Target, a glutaredoxin family protein from an unclassified Caudoviricetes virus: MITIYGKTNCPSCVTAKALLDSKSIGYEYKQLDKDYTVDDLMTVFMEHGVNPRAGLPLVVEDGNVLTLEELKTL

Starting binder, a helical minibinder of 89 residues: GEEEEIARYLKYIKFMLEAATEREKRLLGEVINRKFKENKGISAKTAARIIQRFILDMFDEAEEIEKLSEEEAIERLEREFRRVFREFQ

Predicted starting complex, target first:
């Protein structure tokens, strides 16, 4: 199960969705302030040891954070 | 409770600030101080949520802010703060 944490006005979030769509890989898309808060996001960052400066999109597959480069190779 | 929620929000603000540069911390401090002086009556919980969102949005623009003068950066960040603040009204 892949989850994308994204927000509005985010070109890289669009790229992440497009990469998975082009590969016909299912995912859940969560939008900041609609589906989760910054507080929820910080919990996820801390749990995975992600530097919060990296920001969004955050892509998680079964408890593992994936980079955009990793998405390209799925 | 509310006290535990606020403590968590502050913990996460600290987590975010530890990732910020010294310049970014100074800019954040100045803008936050200016804007919360203008907006009395905001609960501590609401203020903390606004600050969290503001810091996250600043990180998204970090490269642009680095290119700006101190005065230009403050002006931009005040505009960003007003936008975030309105969303929590």
């Amino acid at each position: 199960m892949i989850t994308i944490y994204g927000k509005t006005n985010c070109p890289s979030c669009v790229t992440a969705k497009a990469l998975l769509d082009s590969k016909s890989i299912g995912y859940e898309y969560k939008q900041l302030d609609k589906d989760y808060t910054v507080d929820d996001l910080m919990t996820v960052f801390m749990e995975h040891g992600v530097n919060p400066r990296a920001g969004l999109p955050l892509v998680v597959e079964d408890g593992n954070v994936l980079t955009l480069e990793e998405l390209k190779t799925l | 409770g509310e006290e535990e929620e606020i403590a968590r929000y502050l913990k996460y603000i600290k987590f975010m600030l530890e990732a910020a540069t010294e310049r970014e911390k100074r800019l954040l401090g100045e803008v936050i101080n200016r804007k919360f002086k203008e907006n009395k009556g905001i609960s501590a919980k609401t203020a903390a949520r606004i600050i969290q969102r503001f810091i996250l949005d600043m990180f998204d623009e970090a490269e642009e802010i680095e290119k700006l003068s101190e005065e230009e950066a403050i002006e931009r960040l005040e505009r960003e703060f007003r936008r975030v603040f309105r969303e929590f009204q």

The site centres on a helical stretch of the target from Val38 to Met46, along with Pro52, Arg53 and neighbouring loops. Every structure and change in binding described here is a computed prediction, not a measurement.

## Position 8

Q: What happens when binder arginine 8, in helix 1, changes to asparagine?

A: Predicted affinity decreases relative to the starting design, which remains the current lead. Arg8 packs against target Asp39 and forms a salt bridge with it. The shorter, neutral asparagine makes no lasting contact, which probably explains the drop.

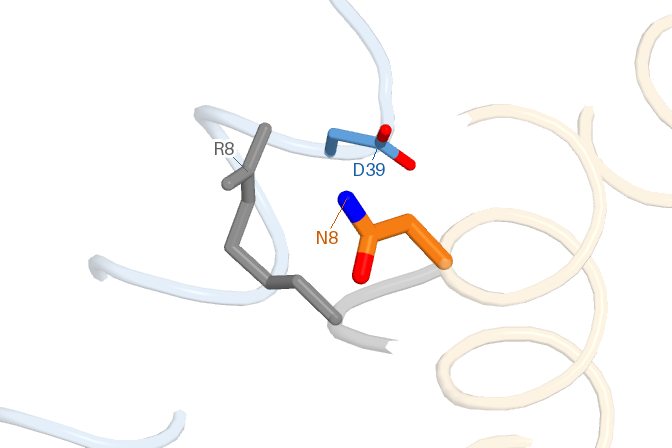
Arginine 8 to asparagine beside target Asp39, with the old side chain gray, the new one orange and target residues blue. These views use one predicted model apiece and draw its polar contacts as dashes; a bond that most other predictions lack is treated as absent in the text.

## Positions 21, 52 and 53

Q: How does the binder fare with threonine 21 to glutamine in a loop, plus glutamine 52 to arginine and arginine 53 to isoleucine in helix 3?

A: Predicted affinity decreases sharply, and the mutant cannot be placed reliably on the target. In the current lead, Thr21 only grazes the target, Gln52 hydrogen-bonds to target Asp39, and binder Arg53 forms a salt bridge with target Asp33. Disturbing those polar pairings may matter, but no edit can be singled out.

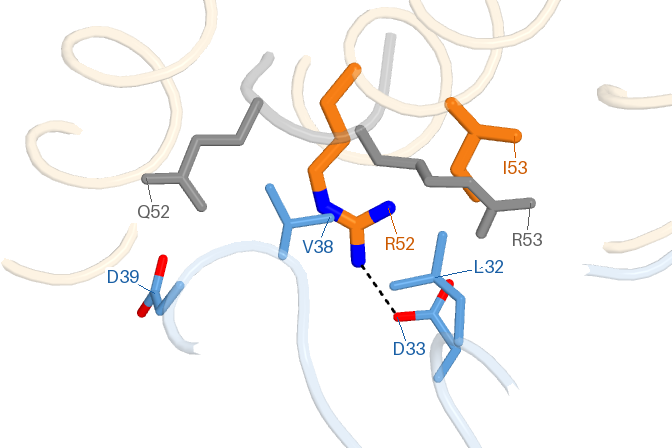
Glutamine 52 to arginine and arginine 53 to isoleucine, with target Leu32, Asp33, Val38 and Asp39.

## Position 15

Q: What does phenylalanine 15 to tyrosine do in helix 1?

A: Predicted affinity holds steady, so Phe15 stays. Its ring rests on target Met42, Phe45, Met46 and Pro52. Tyrosine loses Met42 but hydrogen-bonds to the backbone of target Phe45 and Val50, apparently an even trade.

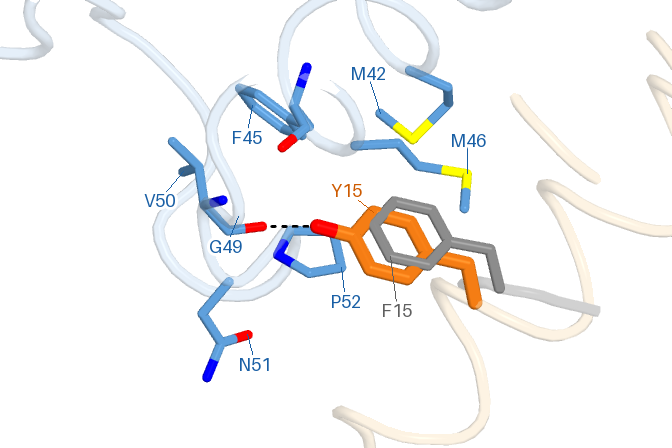
Phenylalanine 15 to tyrosine among target Met42, Phe45, Met46, Val50 and Pro52.

## Position 60

Q: And aspartate 60 to proline, in helix 3?

A: This mutant's predicted affinity decreases. Asp60 forms a salt bridge with target Lys7, whereas proline merely brushes target Arg53. Binder Gln52 also loses its hydrogen bond to target Asp39. Both the missing charge and proline's tendency to distort helices could contribute.

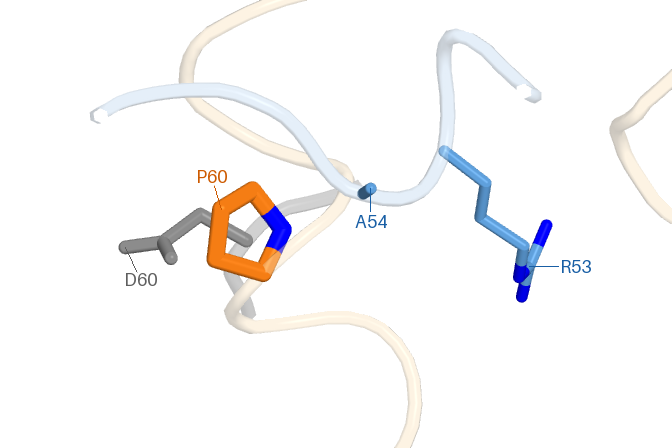
Aspartate 60 to proline near target Arg53 and Ala54, with the old binder overlaid on the new pose.

## Position 12

Q: What follows from tyrosine 12 to glutamine, in helix 1?

A: Predicted affinity increases, and this mutant becomes the current lead. Tyr12 lies across target Asp39, Met42, Thr43 and Met46, hydrogen-bonding to Thr43. Glutamine keeps that bond and much of the packing, and adds hydrogen bonds to Asp39's side chain and backbone. These seem to outweigh the loss of binder Gln52's bond to Asp39.

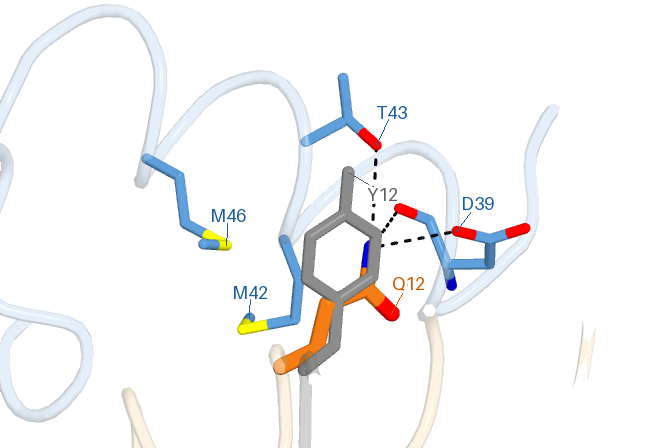
Tyrosine 12 to glutamine, with target Asp39, Met42, Thr43 and Met46.

## Position 11

Q: Next door, what about lysine 11 to arginine?

A: Predicted affinity is essentially unchanged, and Lys11 stays. Lysine leans on target Met46, while arginine hardly reaches it, suggesting that this contact contributes little.

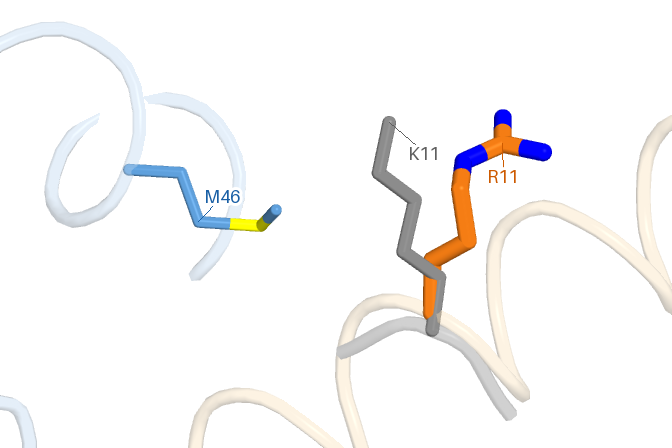
Lysine 11 to arginine beside target Met46.

## Position 12 again

Q: What if the new glutamine 12 changes to histidine?

A: Predicted affinity increases greatly, making this the current lead. Histidine keeps both kinds of hydrogen bond to target Asp39, packs on Thr43 instead of bonding to it, and lets go of Met46. Meanwhile, binder Gln52 now packs on Asp39 and bonds to its side chain and backbone. The compact ring may let both binder residues engage the aspartate together.

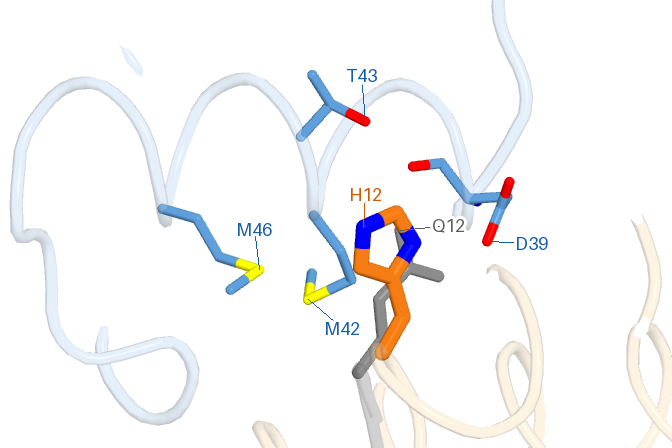
Glutamine 12 to histidine, with target Asp39, Met42, Thr43 and Met46.

## Positions 9, 60 and 81

Q: What comes of tyrosine 9 to phenylalanine, aspartate 60 to glutamate and phenylalanine 81 to histidine, in helices 1, 3 and 4?

A: Together they bring a large decrease in predicted affinity. The edited positions' contacts do not explain it: residue 9 still packs on target Asp39, residue 60 still pairs with target Lys7, and residue 81 has no stable target contact either way. Elsewhere, binder Gln52 loses its hydrogen bonds to Asp39 and His12 loses its bond to that residue's backbone, so the effect may be indirect.

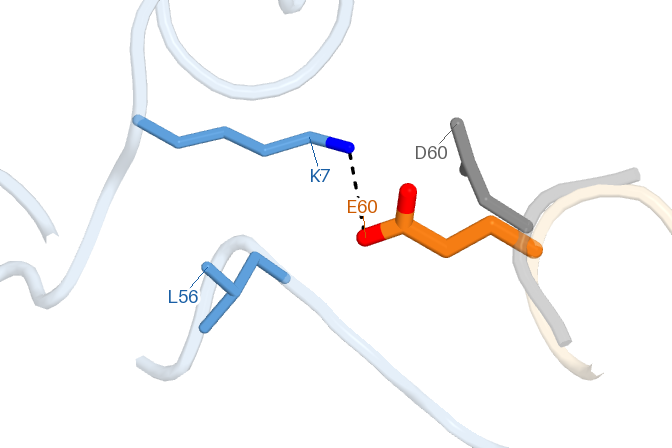
Aspartate 60 to glutamate, with target Lys7 and Leu56.

## Position 15 again

Q: How does phenylalanine 15 to asparagine compare?

A: Predicted affinity decreases. Asparagine keeps the contact with target Met46 but gives up Met42, Phe45 and Pro52. Since tyrosine is tolerated here, this greasy patch appears to favor a large ring over a small polar group.

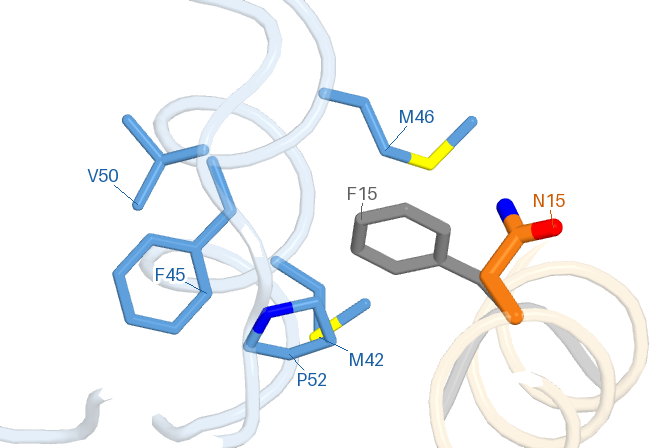
Phenylalanine 15 to asparagine among target Met42, Phe45, Met46 and Pro52.

## Position 52

Q: What is the effect of glutamine 52 to asparagine, in helix 3?

A: The decrease in predicted affinity is large. One carbon shorter, asparagine still packs on target Val38 but loses Asp39 entirely. Binder His12 also loses its bond to the Asp39 backbone and its packing on target Thr43. The same amide group evidently needs the extra reach.

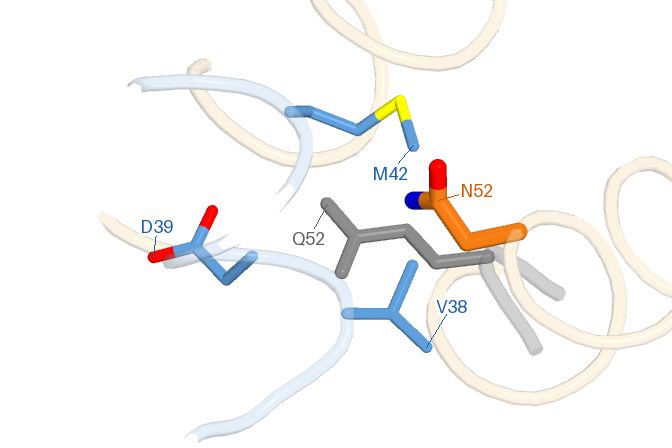
Glutamine 52 to asparagine, with target Val38, Asp39 and Met42.

## Positions 12, 53 and 60

Q: How about combining histidine 12 to tyrosine, arginine 53 to histidine and aspartate 60 to glutamate?

A: Predicted affinity decreases steeply. Tyr12 hydrogen-bonds to target Thr43 but lacks histidine's bonds to Asp39. Binder His53 replaces the salt bridge to target Asp33 with a hydrogen bond, while Glu60 keeps the bridge to target Lys7. Earlier mutants make Tyr12 a suspect, though the three effects cannot be separated.

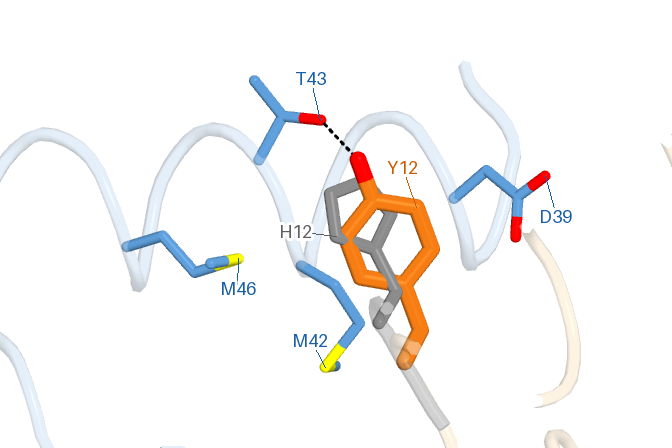
Histidine 12 to tyrosine, with target Asp39, Met42, Thr43 and Met46.

## Position 30

Q: What does glutamate 30 to isoleucine do in helix 2?

A: It leaves predicted affinity about where it was, and Glu30 stays. Neither side chain makes lasting contact with the target, which probably explains why so different a residue matters so little.

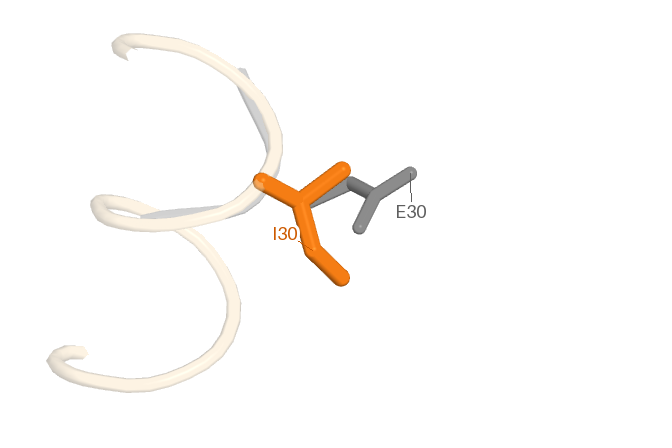
Glutamate 30 to isoleucine, with no target residue close enough to draw.

## Position 52 again

Q: What happens with glutamine 52 to proline?

A: Predicted affinity decreases. Proline gives up target Asp39 and only skims Val38. As with asparagine, binder His12 loses its bond to the Asp39 backbone, and here binder Leu56 also slips off Val38. Short reach is again a likely cause, perhaps along with a strained helix.

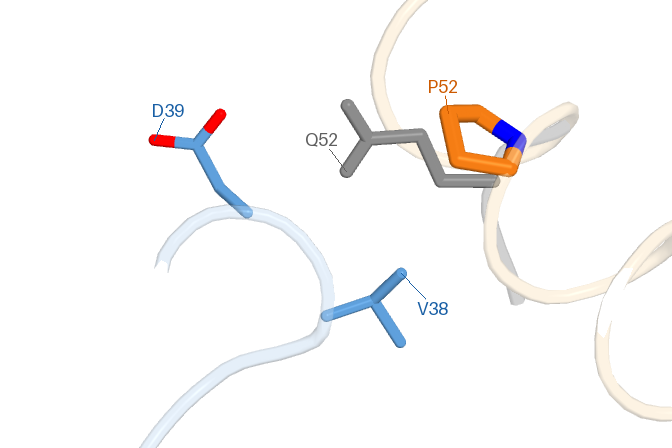
Glutamine 52 to proline beside target Val38 and Asp39.

## Position 87

Q: And glutamate 87 to aspartate, in helix 4?

A: There is no real change in predicted affinity, so Glu87 stays. It sits near target Asp33, another negative charge. The shorter aspartate avoids that encounter, but any repulsion relieved seems minor.

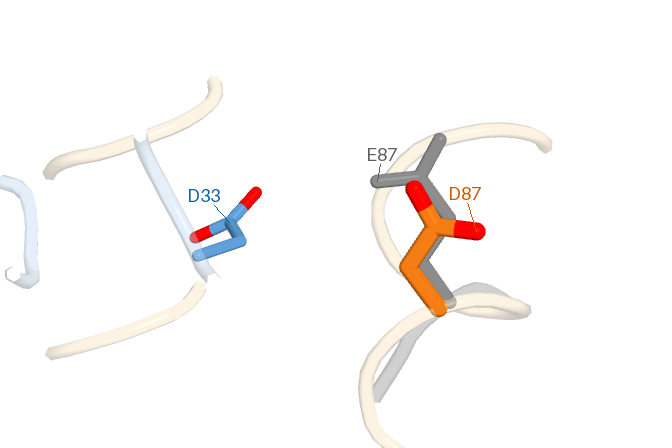
Glutamate 87 to aspartate, with target Asp33.

## Positions 12, 52 and 56

Q: What results from histidine 12 to glutamine together with glutamine 52 to isoleucine and leucine 56 to tryptophan in helix 3?

A: Predicted affinity increases, and this mutant becomes the current lead. Binder Leu56 packs only on target Val38, whereas tryptophan spreads across target Val38, Leu41, Met42, Phe45, Gly55 and Leu56. Ile52 cannot form glutamine's hydrogen bonds but still packs on target Val38 and Asp39. Gln12 bonds to target Thr43 and the Asp39 backbone, and binder Arg49 takes over the Asp39 salt bridge from Arg8. Covering more hydrophobic surface plausibly helps, but the credit belongs to the combination.

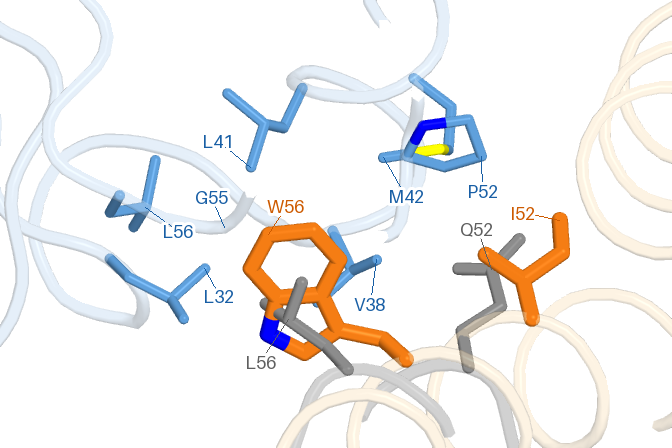
Leucine 56 to tryptophan and glutamine 52 to isoleucine, with target Val38, Leu41, Met42, Gly55 and Leu56.

## Position 61

Q: What about glutamate 61 to asparagine, in helix 3?

A: Predicted affinity stays level, and Glu61 is kept. Neither residue holds a contact with the target. Binder Ala19 loses a backbone hydrogen bond to target Arg53, at no evident cost.

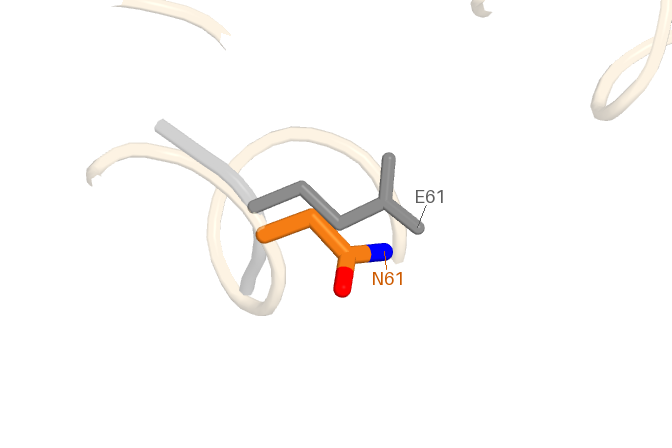
Glutamate 61 to asparagine, with no target residue near enough to show.

## What this target wants

The best design carries tyrosine 12 to glutamine, glutamine 52 to isoleucine and leucine 56 to tryptophan. Its modelled interface is confident, and its predicted affinity is far above the starting design's.

Final binder: GEEEEIARYLKQIKFMLEAATEREKRLLGEVINRKFKENKGISAKTAARIIIRFIWDMFDEAEEIEKLSEEEAIERLEREFRRVFREFQ

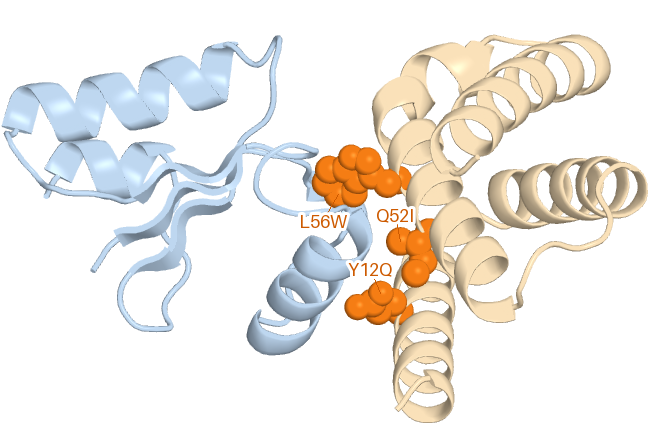
The final complex, target pale blue and binder pale orange, with side chains that differ from the start as orange spheres.

The predictions favor a binder that covers the target's hydrophobic patch and surrounds its Asp39. For the patch, that means an aromatic ring at binder position 15 and, at least alongside Gln12 and Ile52, tryptophan at 56. Near Asp39, they favor histidine or glutamine over tyrosine at 12, a nearby arginine for a salt bridge, and a residue at 52 that stays in contact: glutamine, or isoleucine in the final combination.

Around the edge, the best design pairs binder Arg53 with target Asp33, binder Asp60 with target Lys7, and binder Glu24 with target Arg53, though these bridges are not cleanly tested alone. The predictions discourage proline at 52 or 60, and asparagine at 8, 15 or 52, where it falls short of the target residues that the larger side chains reach.